Side-chain replacements in a minibinder against a Crp/Fnr family transcriptional regulator

The target was a Crp/Fnr family transcriptional regulator, with this sequence: MSKLNLDGLLSNQPLFRHISPFELEGLKKEVVKIELDKGLSLFQKGDTADGCFILVYGLVKLAIPSSSGTDKIIELIRPGQCFGEAMLFLDETYPFYAQALEACLLIRLPKNALFKVLDQSPSIARQMMTGLSYRLLGFIRSVERQSSHNAMQRVVDYLVQLARSQDSSDIRLDLKKNVVASLLNLTPETFSRMLHHLSELGLITVSASRIHIYSLDALNDYPSNHHDGESTSSTKSRSAVRSLAHSS

The starting minibinder, and first baseline, was: MDEYEKELKKFEMGYMYALFKSAYENGLDEEVKEALINYYRRNPGEFKRYLSDEDWEKIKALYEYLKRRR

Predicted complex (target, then binder):
Amino acid sequence: MSKLNLDGLLSNQPLFRHISPFELEGLKKEVVKIELDKGLSLFQKGDTADGCFILVYGLVKLAIPSSSGTDKIIELIRPGQCFGEAMLFLDETYPFYAQALEACLLIRLPKNALFKVLDQSPSIARQMMTGLSYRLLGFIRSVERQSSHNAMQRVVDYLVQLARSQDSSDIRLDLKKNVVASLLNLTPETFSRMLHHLSELGLITVSASRIHIYSLDALNDYPSNHHDGESTSSTKSRSAVRSLAHSS
Amino acid sequence: MDEYEKELKKFEMGYMYALFKSAYENGLDEEVKEALINYYRRNPGEFKRYLSDEDWEKIKALYEYLKRRR
Repeated sequence: MSKLNLDGLLSNQPLFRHISPFELEGLKKEVVKIELDKGLSLFQKGDTADGCFILVYGLVKLAIPSSSGTDKIIELIRPGQCFGEAMLFLDETYPFYAQALEACLLIRLPKNALFKVLDQSPSIARQMMTGLSYRLLGFIRSVERQSSHNAMQRVVDYLVQLARSQDSSDIRLDLKKNVVASLLNLTPETFSRMLHHLSELGLITVSASRIHIYSLDALNDYPSNHHDGESTSSTKSRSAVRSLAHSS
Repeated sequence: MDEYEKELKKFEMGYMYALFKSAYENGLDEEVKEALINYYRRNPGEFKRYLSDEDWEKIKALYEYLKRRR
């Protein structure tokens, strides 16, 4: 079992930053630590929502089953995030499932324990509303990106983000390709084709779950010029990309 | 990157920094240490970008400490 300090862990959550010692002691008695191995589900679509969760470490996907084969990922839950709380206010069942994408440690808060704290603390209630508002904004921004970015732009943006997060040109895809494709609103086949295309252009090399990026600037600039062809109206970075590609 | 995504990443980096500190102060079993080490390896650029210079130096030291002790 983890030796993590529940006091610090709970009080470090934005939801509970200002929790009183009395409230914290009461909450500690109600919470349940959950160790969840990679690939296991925390809950299924249609299960009764009688608690919410805080991810301590790991990665969890929230997703909806799809009749077309590839499940639709609603959100990736990252460490420190609370999830499942919205369902406690609206209805008694989860409209999506939750699955560990890597080994996770979670804390489950029963509905009654959470509501007791919300009833006692307007500031905690406000923090929960803030979190829900940010989630709504994230969905709005996702719709905006899909209307303004083609599929190749989304793939390149993802690879560039991974390189920046890992501070490296030699990146690891820690997620399966079908999961990544779902995050990008692509089929796995389309995602694979776009990786292959970038590799053919000499912008990346793909080996299993590893990707080498030869030039981050060249990769980042490529998709603004192409839906299926040559560079477009931005001449600064794209001219440099063409020069590098020809000389290599 | 929009302000929403930046705020989420800033939150996550600060949270994980606090978790690394807690792990150092309280000790950890091997599964927890491995999870924290792997998280850092996937995200050193984000820590560098979103932590203060002082906290960035501290998280690097905490990572090396945990790595040697696993």

Binding was never measured; all structures and outcomes here are computed predictions.

R42L was predicted to make binding much weaker. R42, in the binder's second helix, had formed salt bridges with the target's loop residues E102 and D174. Leucine has no charge to offer these carboxylates, which may explain why the variant could not be placed reliably on the target.

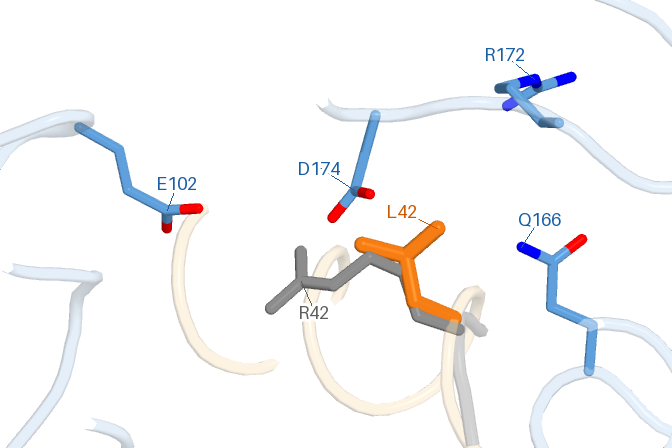
R42L near target E102, Q166, R172 and D174, with the old side chain gray, the new one orange and the target's residues blue. Each close-up shows one of several predicted models, with close polar atoms joined by dashes; the discussion ignores those that don't recur across predictions.

With E12D, affinity would probably fall sharply. E12, in the binder's first helix, had rested against target R78. Aspartate keeps the charge but is one carbon shorter, and the binding geometry became uncertain, suggesting that charge alone was insufficient.

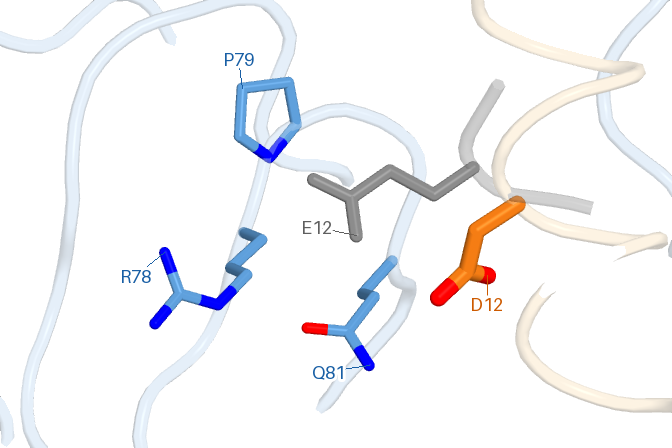
E12D near target R78, P79 and Q81.

The E12A variant's affinity probably sank far below the baseline's. Alanine gave up both the charge and the length of glutamate, and again no dependable complex emerged. Both replacements shortened the side chain, so reaching target R78 may have been what mattered.

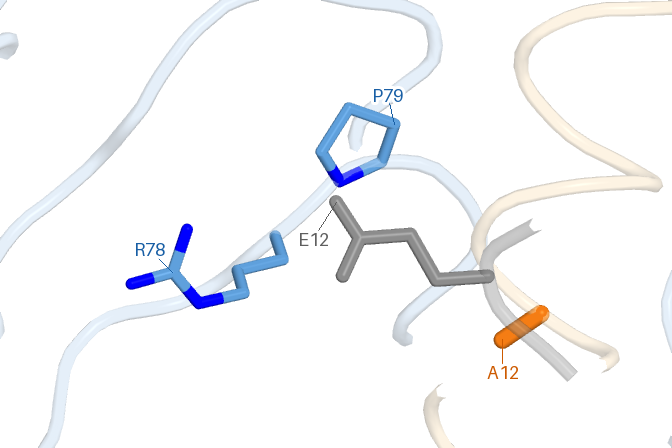
E12A, laid onto the earlier design's pose, near target R78 and P79.

The predicted outcome of A35N was no real change in binding. Alanine in the binder's second helix had leaned on Y57 in a target strand, and asparagine did the same. The site apparently had room for a somewhat larger, neutral side chain. The variant was not kept.

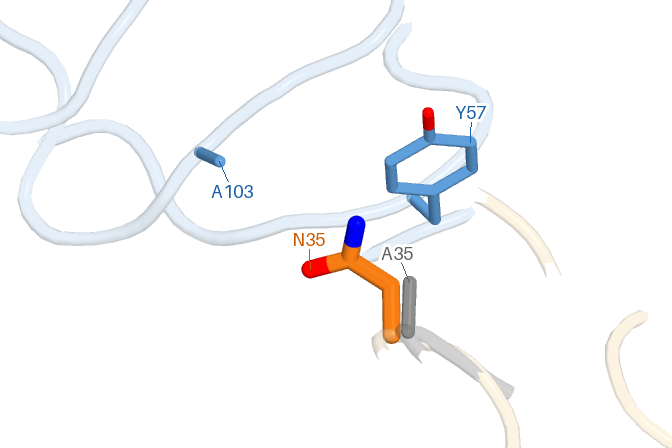
A35N near target Y57 and A103.

On the prediction, A35E would weaken binding. Glutamate still met target Y57, but binder R42 lost its salt bridge to target D174. Binder N43 gained a hydrogen bond to target S165, while binder R49 pressed against the like-charged target R164. Since asparagine was tolerated, glutamate's charge or extra length may have shifted the helix.

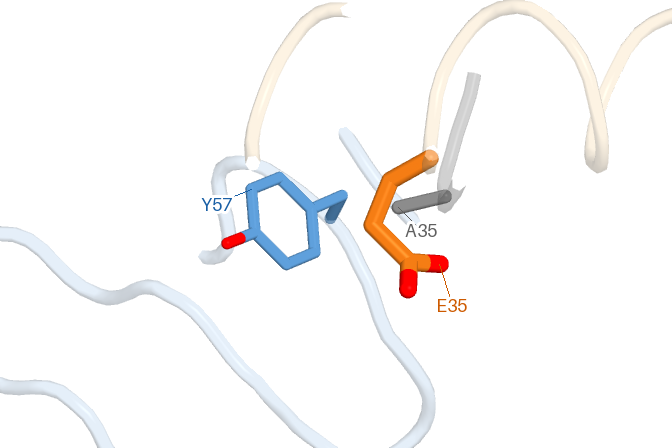
A35E beside target Y57.

With S22N, affinity would probably increase. Serine in the binder's first helix had only grazed target N5. Asparagine lay against target L4 and N5 and hydrogen-bonded to the N5 backbone, so its longer reach and amide group seemed to suit this loop. Binder L19 also gained contact with target Y57, and binder V32 took over from L28 against target L4. This variant became the baseline.

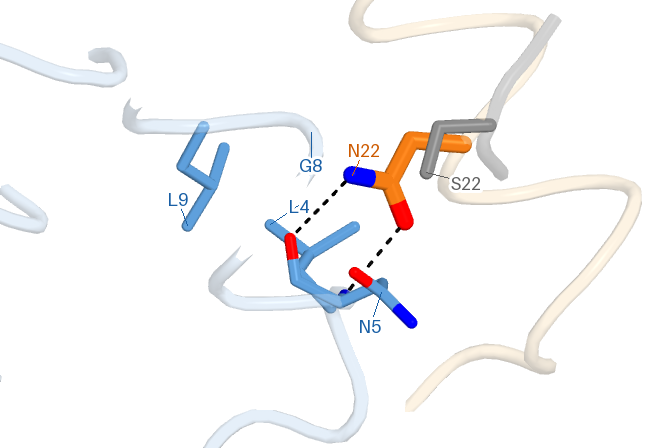
S22N near target L4, N5, G8 and L9.

The R49Q variant's affinity probably dropped well below the new baseline's. Arginine in the binder's second helix had just brushed target R164, and glutamine made no lasting contact. Farther away, binder Y4 lost its packing on target L137 and R141, and binder Y15 left target N12. Removing a positive charge near another might seem helpful, and the local contacts did not explain the loss.

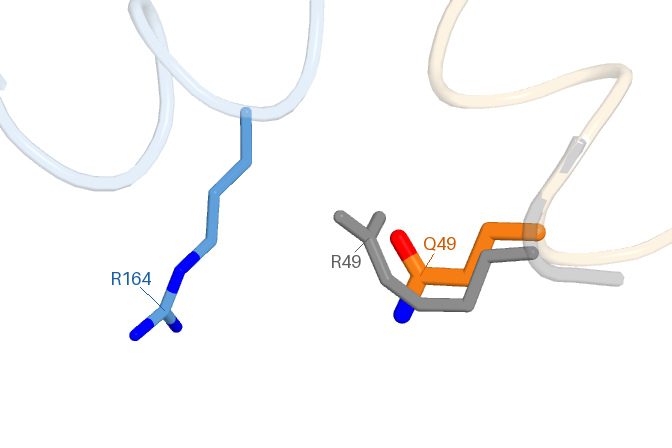
R49Q near target R164.

The expected outcome of R49H was a loss of binding, though a smaller one than with glutamine. Histidine likewise failed to engage the target, and the salt bridge from binder D2 to target R141 disappeared. Both replacements disturbed distant contacts, so R49 may have helped indirectly to position the binder.

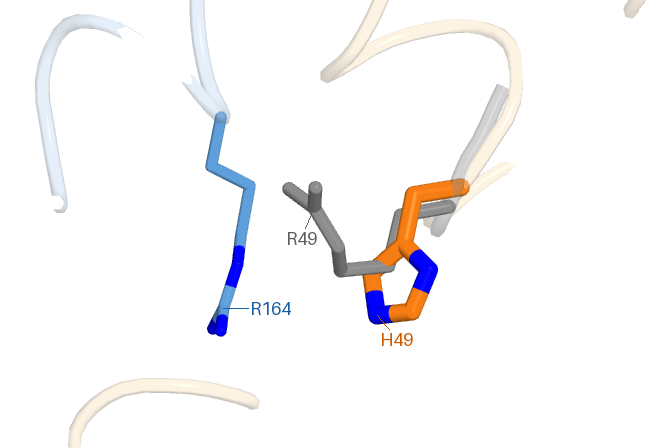
R49H near target R164.

As modelled, R42Y would weaken binding greatly. Tyrosine packed against target R172 and D174 but could not reproduce arginine's salt bridges to E102 and D174. Taken with R42L, this suggested that the acidic pair needed a positive partner, for which bulk was no substitute.

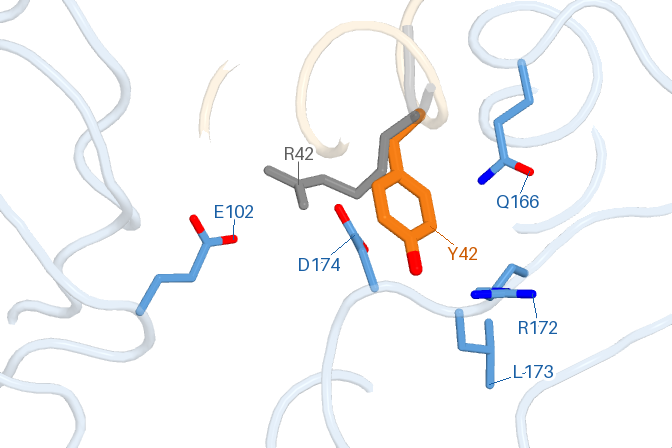
R42Y near target E102, Q166, R172, L173 and D174.

With A23R, affinity would probably decrease steeply. Alanine in the binder's first helix had been in marginal contact with target L4. Arginine hydrogen-bonded to the backbone of target K3, and binder Y15 gained a bond to the target V56 backbone. However, binder Y4, Y15 and L19 lost their packing on target L137, N12 and L4, respectively. The new bonds apparently did not make up for this.

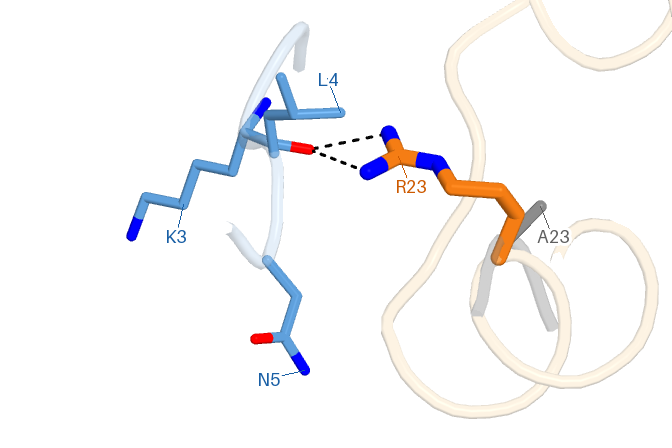
A23R near target K3, L4 and N5.

The A23F variant's affinity probably fell below the baseline's, although less far than with arginine. Phenylalanine found no stable partner. Binder Y15 again bonded to the target V56 backbone, but binder L19 and N22 both came away from target L4, and L19 also left target Y57. Two large, chemically different residues had each loosened the hold on L4, suggesting that this position needed to stay small.

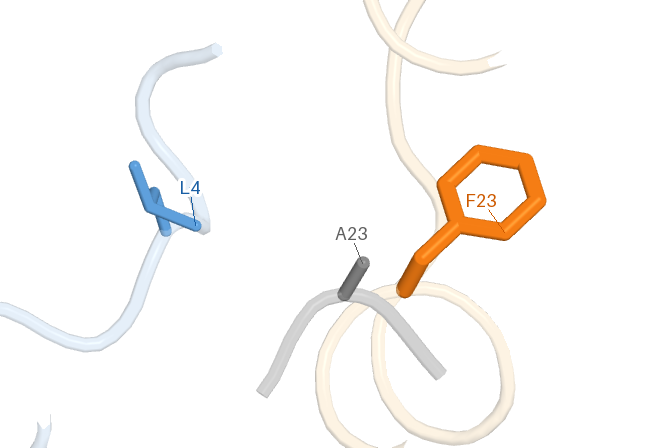
A23F near target L4.

The computed outcome of P44K was a gain in binding. Proline in the binder's second helix had touched target Q166. Lysine kept that contact, extended to target D167 and made a backbone-to-backbone hydrogen bond with target S165. Unlike proline, lysine has a backbone NH to donate, which may account for the gain. Its charge might also suit D167, although no salt bridge appeared. The baseline now carried S22N + P44K.

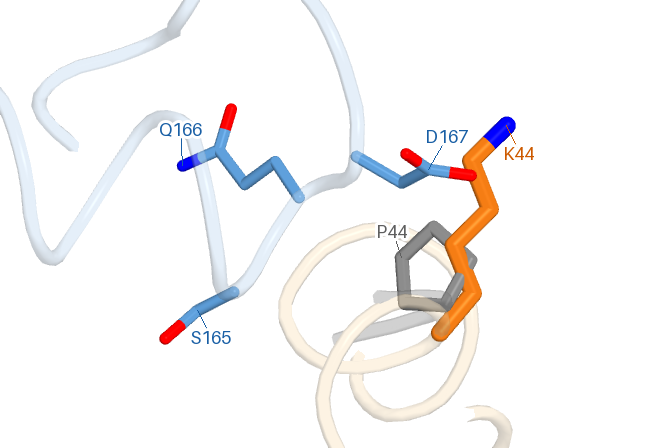
P44K near target S165, Q166 and D167.

On the prediction, D29T would leave binding about the same. Aspartate and threonine in this binder loop both only skimmed target S2. Binder E31 no longer sat close to the like-charged target E35 and D37, but this brought no evident benefit, and the replacement was not kept.

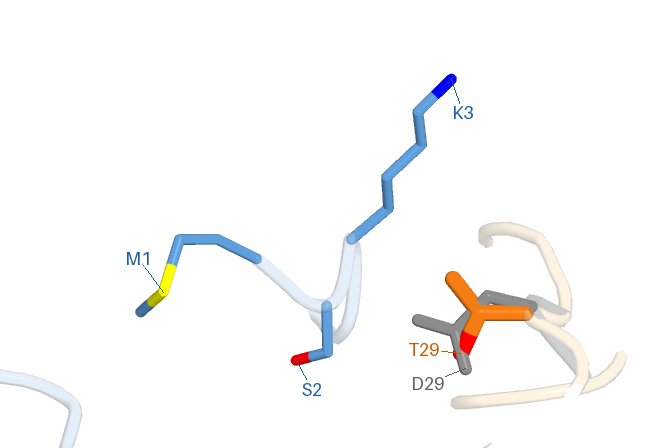
D29T near target M1, S2 and K3.

With L28A, affinity would probably stay put. This binder loop residue had lost its contact with target L4 when S22N was introduced, and alanine made none either. Trimming it apparently cost the interface nothing, and the baseline was retained.

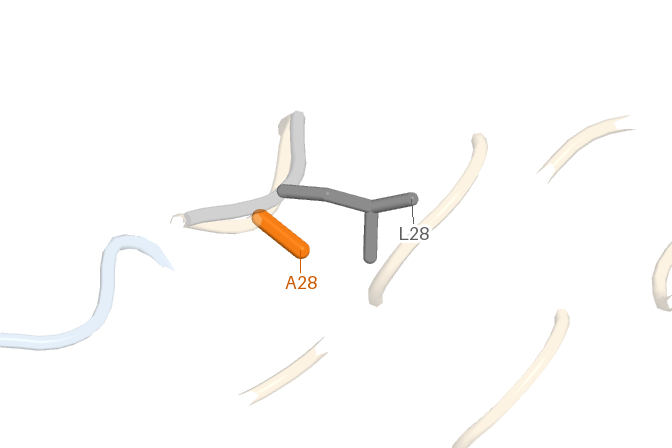
L28A, with no target residue close enough to be drawn.

The G45H variant's affinity probably sank far beneath the baseline's. Glycine in the binder's second helix had made a backbone hydrogen bond with target S165, which histidine exchanged for packing on target Q166. Binder E12 and N26 picked up contacts, but binder Y15 lost its bond to the target L9 backbone and binder N22 its packing on target N5. Having no side chain may have been what let glycine approach so closely.

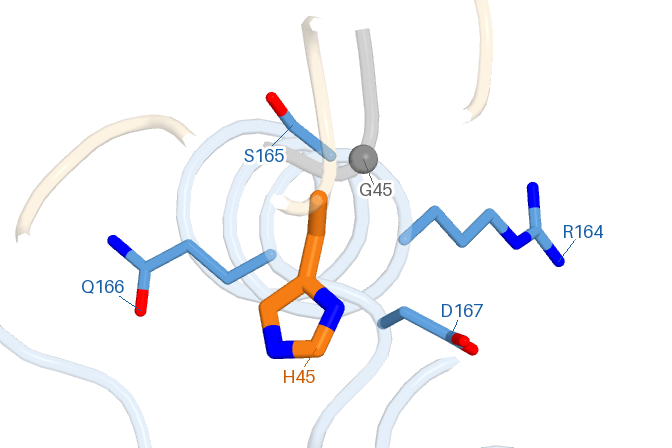
G45H near target R164, S165, Q166 and D167.

The predicted outcome of L19W was a large loss of binding. Leucine in the binder's first helix had nestled against target L4, V56 and Y57, and tryptophan met the same residues. However, binder Y15 and N22 lost their hydrogen bonds to the backbones of target L9 and N5, N22 left target L4, and binder R41 approached the like-charged target R172. The larger ring plausibly pushed its neighbors away from their partners.

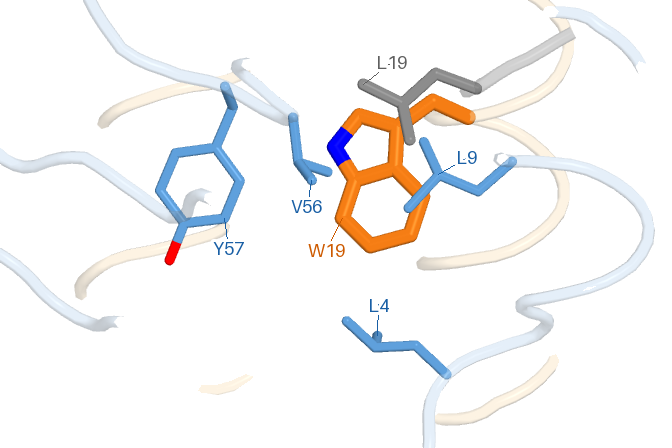
L19W near target L4, L9, V56 and Y57.

The best design overall was S22N + P44K, which had a confidently modelled interface and was predicted to bind far better than the start. Its sequence was: MDEYEKELKKFEMGYMYALFKNAYENGLDEEVKEALINYYRRNKGEFKRYLSDEDWEKIKALYEYLKRRR

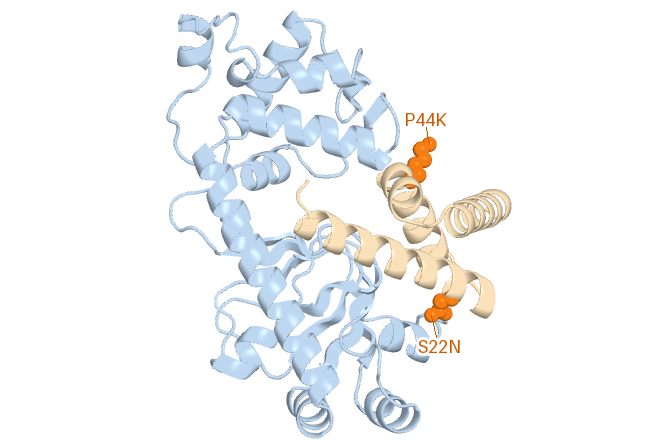
The whole final complex, with the target pale blue, the binder pale orange and the side chains that differ from the start as orange spheres.

For this target, the predictions favored a positive arginine at binder position 42 facing target E102 and D174, and a full-length glutamate at 12, which formed a salt bridge with target R78 in the final design. Around target L4, N5, V56 and Y57, they favored a medium-sized hydrophobic residue at binder 19, asparagine at 22 and a small residue at 23. Beside target S165, they favored close backbone contact from lysine at 44 and glycine at 45. Binder D2, Y4, E5, F11, Y15 and Y39 also carried the modelled interface but were never varied.

The predictions argued against extra bulk at binder 19, 23 and 45, shorter side chains at 12, an uncharged residue at 42, glutamate at 35, and replacing R49 despite its minimal contact. Binder positions 28 and 29 tolerated the replacements tried, as did 35 with asparagine.